The surface this nanobody covers on the host attachment protein from Oceanibaculum is a largely hydrophobic patch, built around an exposed strand edge and bordered by helices and loops that carry charged side chains. All structures and outcomes here are computed predictions, with nothing measured in an assay.

Target sequence: MSKTMWFIVADGAQARIFANEAEKGGLALVTQLRNDKARLPGAKLGRDKPTRVQESANPGRSANEPHVDPKSKEKQRFAHQLGSHIEEAAKKDKFASFVLVAPARAAREIRAALGNASRDRLLGIVNKDLSWVGDADMATHVQGFGRRLQRPRIFARLFPGQPVPK

Starting nanobody: QVQLQESGGGLVQPGGSLRLSCAASGFNLEFSYLSWVRQAPGEGREWVSDISEFNGRTYYADSVKGRFTIARDNVKNTLYLLMDSLKSDDTAVYYCARGIFDIDRPREVTYWGQGTQVTVSS

A model of the two together, with the target as the first chain:
């Protein structure tokens, strides 16, 4: 079984996967994914069509505005792409567990896109946007997660639906 | 497929001892968050003990500290709870629980075992 822990630092448009290298005390970048890499080369027809949404069929205009946010669809598509990547790596036993570091909305969407193998390896969620942090500085930002989980200084050890024990 | 199976519960007299086992399959418990949780009749679930997934340190609820010992066997992929000096207040269903941590929020349990009954009665 793999003994590697991953830290997946993501938002709705990009993700970086770092492996925890215990001997070196740091993080090594394993993979980087970006939203713009999800586009199909032959499917750039939206660039040939300007944003002309005025047509004789009026129902499309109403359905597009209140129901569909194109930015949210791109984020959902990226979450599925990332989820598939993590699932493939989990099935190949590339890692034992992972911590997902992402803003709350992105974390929910990415988690919903996980398959069984990757869901079974999810160790924790940190609702922070670290997508702007450089690779060399990332270890400094994530090193405190283990310290903050130490008892009794962290009340996040409660199970859902139970009050804080005291 | 993740599975947790508890065993070792039973009826004991006050002052007695039991060892609970939680056999894990479908994942490596060494790199997972596992804990013991108990539920007494008519009560909510109470966290009992766990082992840190980062440094292997053990933690106990104040109500069991000094009497219970959590242990992990990575070869057998099994978590143990050694219970000594049992009291009637320890009567509960004991669950092995696999969860995920959140630094700023209560931990979420992603899978519960079936539970094993411990009854301490004179």
């Amino acid at each position: 079984m793999s003994k590697t822990m991953w830290f997946i630092v993501a938002d709705g448009a990009q993700a970086r996967i770092f492996a925890n290298e215990a001997e070196k005390g740091g993080l090594a970048l394993v993979t980087q994914l970006r939203n713009d890499k999800a586009r199909l080369p032959g499917a750039k027809l939206g660039r040939d069509k300007p944003t002309r949404v005025q047509e004789s069929a009026n129902p499309g205009r109403s359905a597009n505005e209140p129901h569909v946010d194109p930015k949210s669809k791109e984020k959902q598509r990226f979450a599925h792409q990332l989820g598939s990547h993590i699932e493939e790596a989990a099935k190949k036993d590339k890692f034992a567990s992972f911590v997902l570091v992402a803003p709350a909305r992105a974390a929910r969407e990415i988690r919903a896109a996980l398959g069984n193998a990757s869901r079974d390896r999810l160790l924790g969620i940190v609702n922070k946007d670290l997508s702007w942090v450089g690779d060399a500085d990332m270890a400094t930002h994530v090193q405190g997660f283990g310290r903050r989980l130490q008892r009794p200084r962290i009340f996040a050890r409660l199970f859902p639906g139970q009050p804080v024990p005291k | 497929q993740v599975q947790l199976q508890e065993s070792g519960g039973g009826l004991v007299q006050p002052g007695g001892s039991l060892r609970l086992s939680c056999a894990a399959s479908g994942f490596n418990l060494e790199f997972s968050y596992l804990s013991w949780v108990r539920q007494a009749p008519g009560e909510g679930r109470e966290w009992v003990s766990d082992i840190s997934e980062f440094n292997g340190r053990t933690y106990y609820a104040d109500s069991v500290k000094g009497r219970f010992t959590i242990a992990r066997d990575n070869v057998k992929n099994t978590l143990y709870l050694l219970m000594d000096s049992l009291k009637s207040d320890d009567t509960a269903v004991y669950y092995c629980a696999r969860g995920i941590f959140d630094i700023d929020r209560p931990r979420e349990v992603t899978y519960w075992g079936q539970g094993t009954q411990v009854t301490v009665s004179s």

Numbering runs sequentially along each chain, without an antibody scheme. In the starting model, binder F101 in CDR3 forms backbone hydrogen bonds with target L123 and I125, flanked by the hydrophobic binder residues I100 and I103. Binder R98 hydrogen-bonds to the backbone of target D120, and binder E108 forms a salt bridge with target R111. F31 in CDR1 and F54 in CDR2 add aromatic contacts. Each variant is made from and compared with the reference, the best design so far, beginning with this one.

S35->T/R107->K decreases predicted affinity. In the reference, S35 of CDR1 has no stable target contact, and R107 of CDR3 lies near the similarly charged target R151. Lysine keeps that positive charge, but the variant cannot be placed reliably on the target, so the cause is unclear.

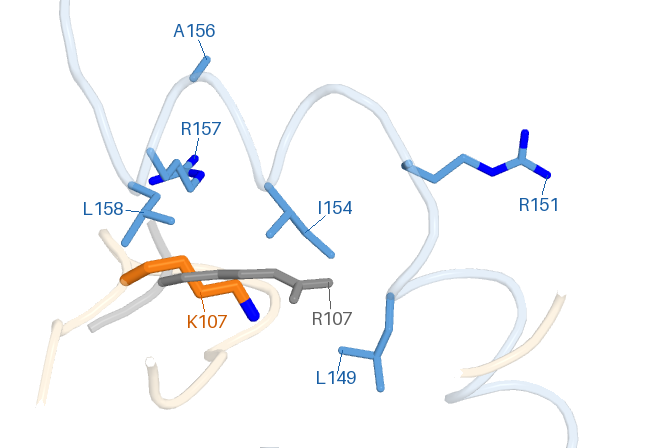
Binder R107->K near target R151 and A156, with the old side chain in gray, the new one in orange and target residues in blue. Dashes in these pictures mark polar contacts in a single prediction; the discussion ignores those that don't recur across predictions.

With D104->S/R107->S, predicted affinity decreases. Binder D104 has no consistent partner, and serine at 107 removes the charge near target R151. That might be expected to ease repulsion, yet no dependable binding arrangement emerges, and the old contacts do not explain the loss.

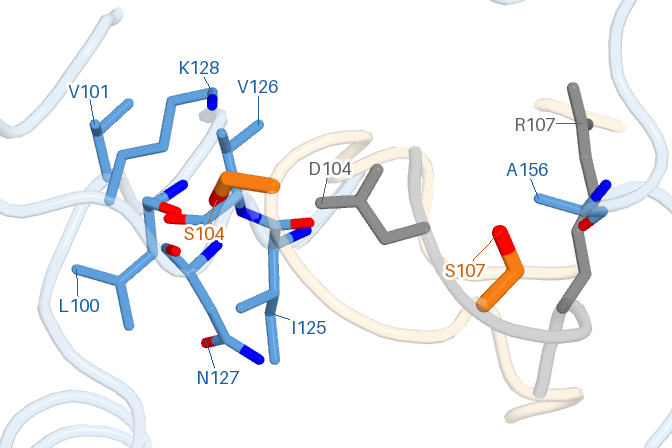
Binder D104->S/R107->S overlaid on the reference pose, near target I125, N127 and K128.

For F54->D/D104->K, predicted affinity decreases. Binder F54 rests against target M5 and G146, where aspartate would put a charge in place of a nonpolar ring. This is a plausible cost, although the variant's placement is uncertain and the charge reversal at binder 104 may contribute.

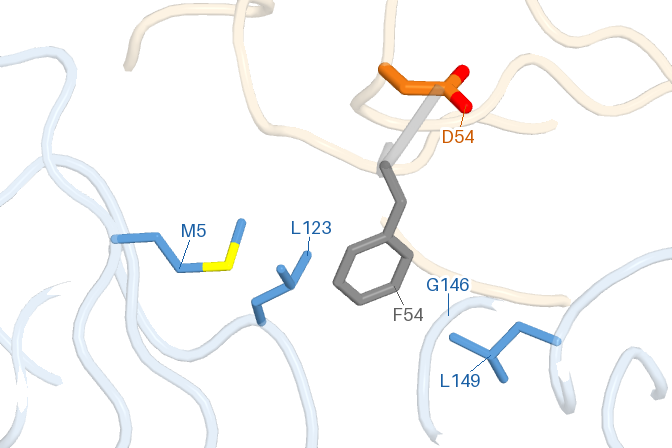
Binder F54->D overlaid on the reference pose, with target M5, L123, G146 and L149.

D50->K/I103->V decreases predicted affinity, leaving the starting design as the reference. D50 in CDR2 has no lasting target contact, while binder I103 lies against target V126. Valine offers less hydrophobic reach and lysine reverses a charge, but the modelled complex is too uncertain to show what either does.

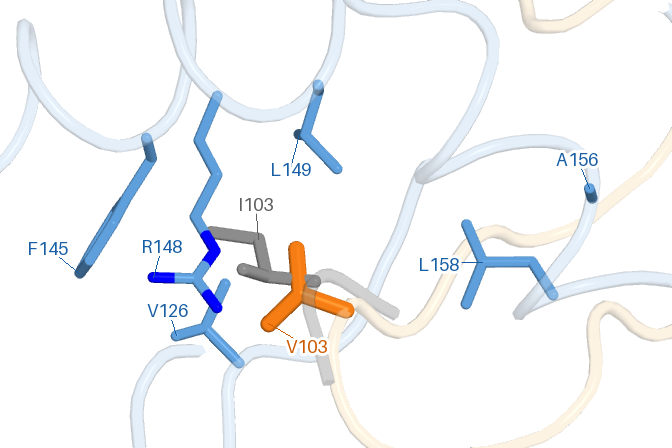
Binder I103->V with target V126, F145, R148 and L149.

E53->P/I103->F produces a large increase in predicted affinity, and both edits enter the reference. Binder F103 keeps the contact with target V126 and extends to target F145 and R148, suggesting that the larger ring bridges strand and helix. P53 in CDR2 touches target L123 as the glutamate does, without bringing a charge to that leucine. The binder shifts, and its Y59 meets target Q150. Neither edit can be credited alone.

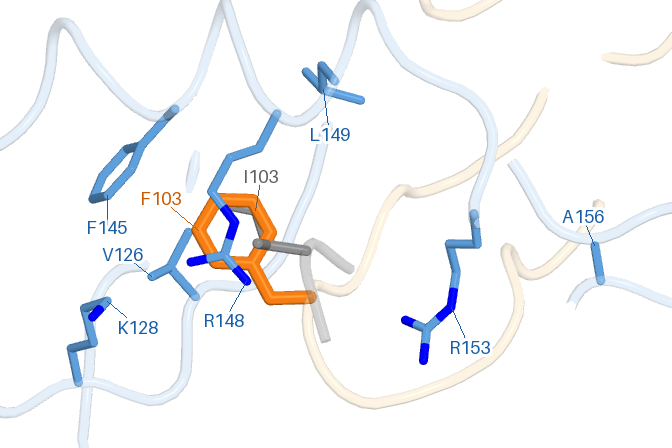
Binder I103->F with target V126, K128, F145 and R148.

With I100->N/D104->N, predicted affinity decreases sharply. Binder I100 sits against target L122, L123 and G124, whereas binder D104 only grazes target N127. The variant has no reliable placement. A polar amide probably suits the hydrophobic stretch poorly, though the pair does not isolate that effect.

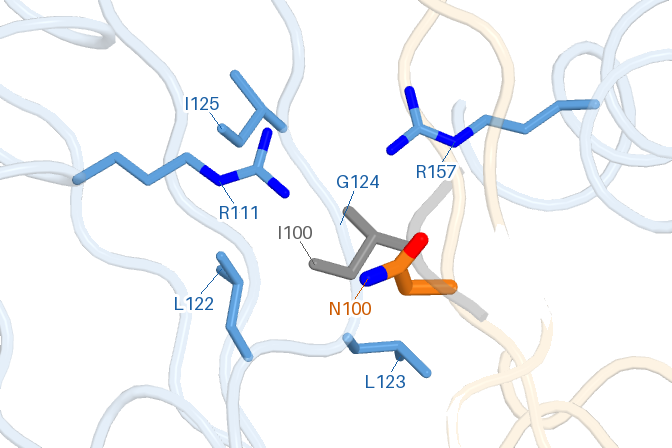
Binder I100->N beside target L122, L123 and G124.

F101->L/R105->G leaves predicted affinity about the same, and the reference stands. The binder shifts, with L101 retaining the backbone bonds to target L123 and I125 and the contact with target L149, but giving up the ring's packing against target V99, L123 and G124. Binder position 105 has no stable contact in either form. The backbone pairing may matter more here than the ring.

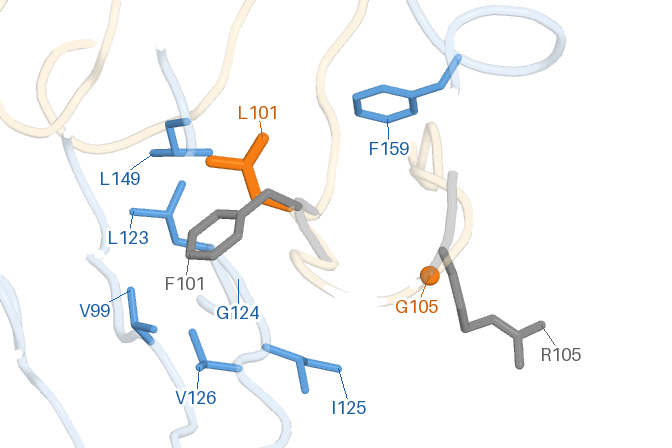
Binder F101->L/R105->G with target V99, L123, I125 and L149.

The single edit R57->L causes a large decrease in predicted affinity. R57 in CDR2 lies along target Q150 and hydrogen-bonds to it, while leucine has no side-chain donor and hardly reaches it. Binder F31 also loses its backbone bond to target S97, and binder F54 loses target F7 and V99. New contacts from binder Y59, F103 and D104 do not make up the difference. The arginine may help seat the neighbouring loops in this reference.

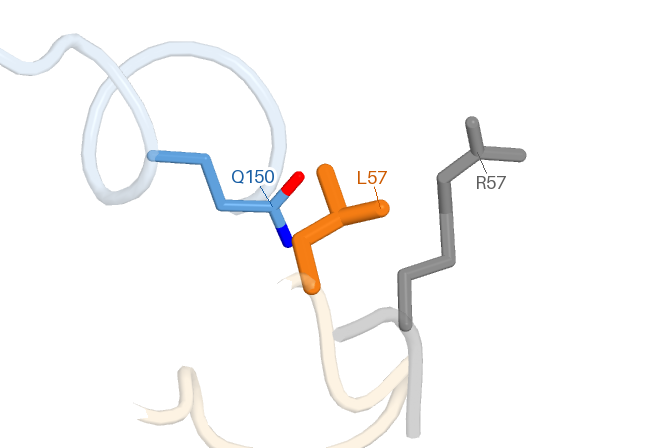
Binder R57->L beside target Q150.

For F31->H/I100->Y, predicted affinity decreases steeply. Binder F31 lies against target K3 and A96 and makes a backbone bond to target S97, while binder I100 covers target L122 through G124. Histidine is more polar than phenylalanine, and tyrosine is bulkier than isoleucine. Either could disturb the fit, but there is no trustworthy structure to distinguish them.

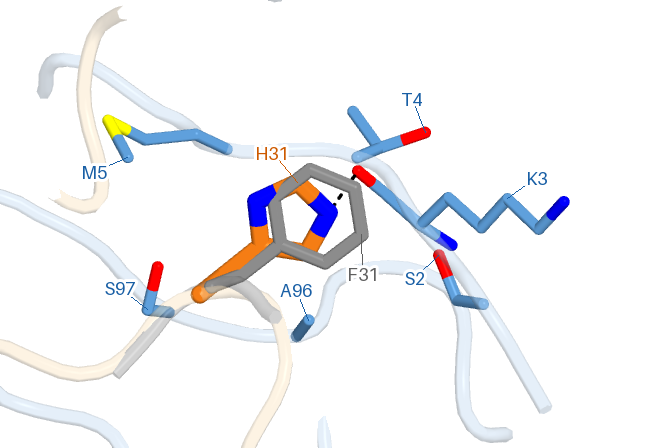
Binder F31->H with target K3, M5, A96 and S97.

Y33->F makes essentially no difference to predicted affinity and is not carried forward. Y33 in CDR1 contacts target L149, whereas phenylalanine only brushes target L123. The binder's framework residues V37 and R45 gain contact with target F159. The hydroxyl appears dispensable, or its loss is offset elsewhere.

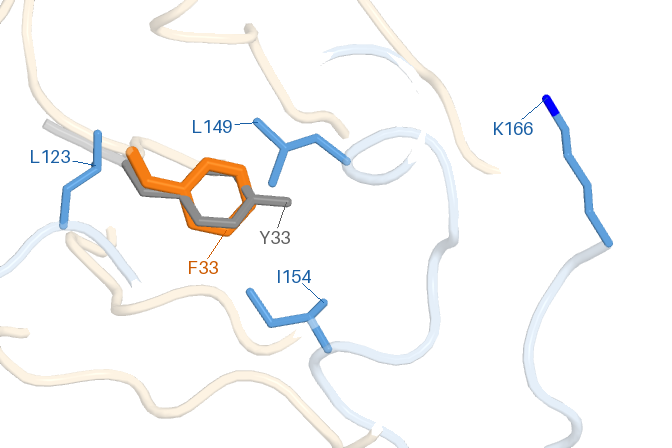
Binder Y33->F near target L123 and L149.

F54->Y/E108->F greatly decreases predicted affinity. In this reference, binder F54 occupies a pocket lined by target M5, F7, V99, L123, G146 and L149, and binder E108 pairs with target R111. The edits would push a hydroxyl into nonpolar surroundings and remove the salt bridge. Both are plausible penalties, though the variant's position on the target is unresolved.

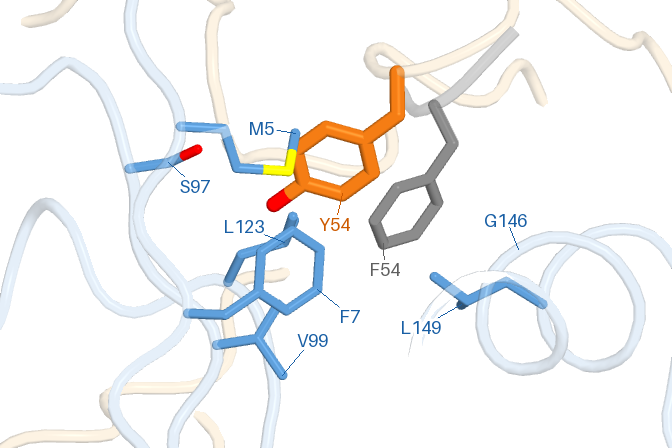
Binder F54->Y overlaid on the reference pose, among target M5, F7, V99 and L149.

With S52->N/P53->E comes a large decrease in predicted affinity. Binder S52 has no regular partner, and binder P53 touches target L123. The variant restores the starting glutamate while keeping binder F103, and finds no convincing orientation. Proline may help shape CDR2, but the adjacent asparagine could also be responsible.

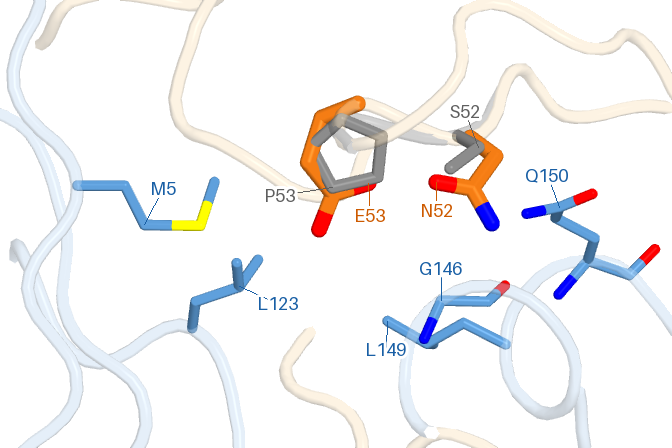
Binder S52->N/P53->E overlaid on the reference pose, near target L123, L149 and Q150.

Y33->E/D102->F increases predicted affinity, and this variant becomes the reference. Binder D102 only skims target I125 and N127, while F102 settles against I125, plausibly a better match for that hydrophobic side chain. Binder E33 gives up the tyrosine's contact with target L149 and is marginally in reach of target L123. The binder repositions, bringing its F31 against target M5. The contacts point toward F102, but its effect is not isolated.

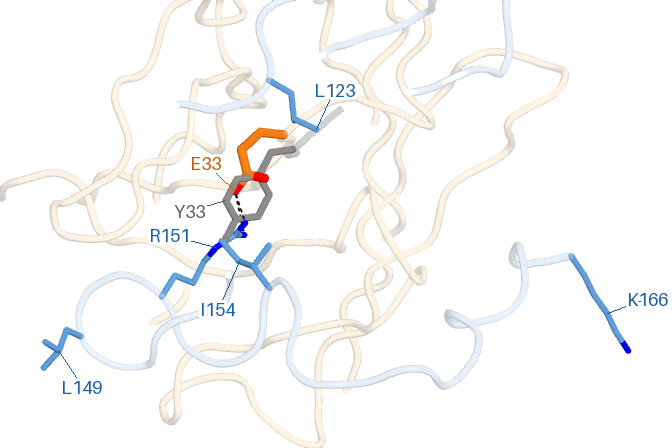
Binder Y33->E with target L123, L149 and R151.

For D104->F/E108->Q, predicted affinity decreases strongly. Binder D104 has no persistent contact in this reference, while binder E108 still pairs with target R111. Glutamine keeps roughly the shape of glutamate without its charge, so loss of the salt bridge is a reasonable suspect. The complex is poorly defined, and the added ring may also interfere.

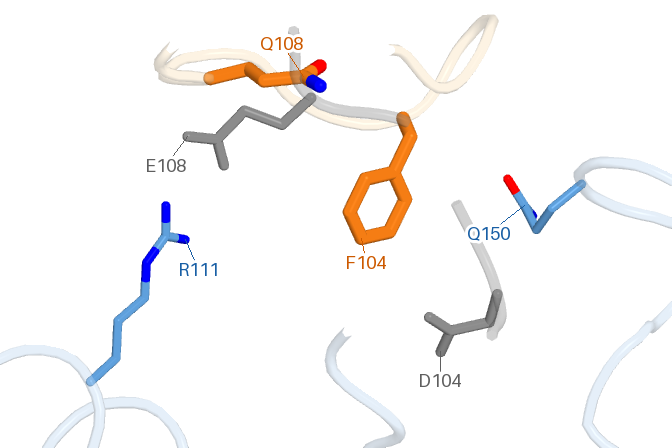
Binder D104->F/E108->Q overlaid on the reference pose, with target R111 and Q150.

F101->L on its own increases predicted affinity and joins the reference. Binder F101 contacts target V99, L123 and G124 at this stage; leucine trades that packing for target L149 and preserves the backbone bonds to target L123 and I125. As the binder shifts, its S52 reaches target Q150 and its F103 reaches target L149, while its F54 loses target F7. The smaller side chain may let the loops settle differently. The earlier neutral result includes R105->G and lacks binder E33 and F102, so the benefit seems to depend on context.

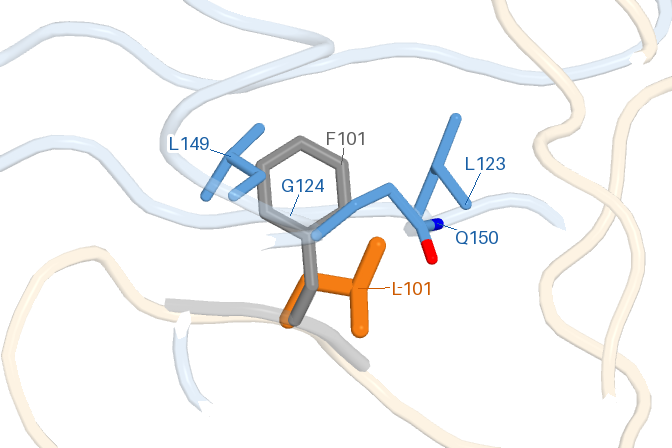
Binder F101->L with the previous binder overlaid on the new pose, near target L123, G124, L149 and Q150.

With S52->N/P53->G, predicted affinity decreases by a wide margin. Binder S52 contacts target Q150, whereas N52 hydrogen-bonds to the backbone of target L149. Binder G53 makes only glancing contact with target M5 and L123, in place of proline's firmer contact with L123. Binder Y59 gains a bond to the backbone of target Q150, but binder F31 loses its bond to target S97 and binder F103 loses target L149. Glycine may loosen CDR2, although both unfavorable replacements of P53 come with N52, which could itself be the cause.

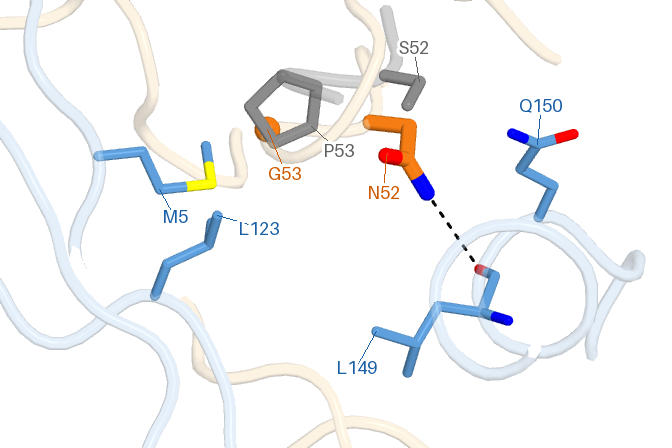
Binder S52->N/P53->G with target M5, L123, L149 and Q150.

F54->S/P106->F leads to a large decrease in predicted affinity. Serine is probably too small and polar to replace binder F54 among target M5, V99, L123, G146 and L149. Binder P106 scarcely meets target F155, but replacing it could alter the shape of CDR3. With no well-defined complex, the two effects remain entangled.

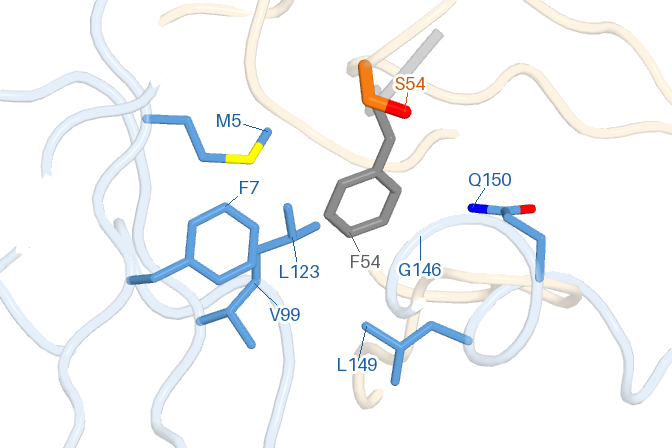
Binder F54->S overlaid on the reference pose, with target M5, V99, L123 and L149.

The best design overall carries Y33->E/E53->P/F101->L/D102->F/I103->F. It shows a large increase in predicted affinity over the start, and its interface is modelled with confidence.

Final nanobody: QVQLQESGGGLVQPGGSLRLSCAASGFNLEFSELSWVRQAPGEGREWVSDISPFNGRTYYADSVKGRFTIARDNVKNTLYLLMDSLKSDDTAVYYCARGILFFDRPREVTYWGQGTQVTVSS

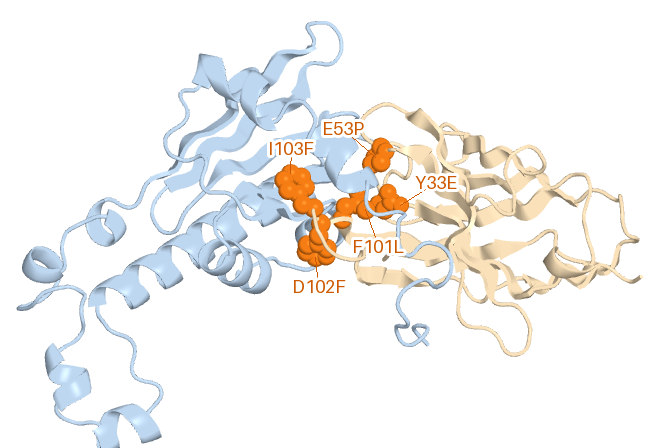
The whole final complex, with the target in pale blue, the binder in pale orange and side chains that differ from the start as orange spheres.

The predictions favor a binder whose CDR3 pairs its backbone with target L123 and I125 and covers the surrounding surface with hydrophobic side chains. That means isoleucine at binder 100 against target L122 and G124, leucine at 101 against target L149, phenylalanine at 102 on target I125, and phenylalanine at 103 spanning target V126, F145 and R148. Of these, only the leucine's benefit is isolated, and only in one background. In the other loops, the favored arrangement has binder F31 by target K3 and A96, a small serine at 52, proline at 53, and binder F54 in the nonpolar pocket around target M5 and V99.

Around that core, the favored design matches charges: binder E108 with target R111, binder D50 with target R153, and binder D104 with target R148. Binder R98 and Y111 hydrogen-bond to target D120, and binder V37, V109 and W112 cover target F159. Binder position 33 appears tolerant, while leucine in place of binder R57 is clearly disfavored where it is tried. With the caution that the remaining evidence comes from paired edits, the predictions argue against more polar side chains at binder 31, 54 or 100, against replacing the S52 and P53 pair, and against removing the negative charge at binder 108.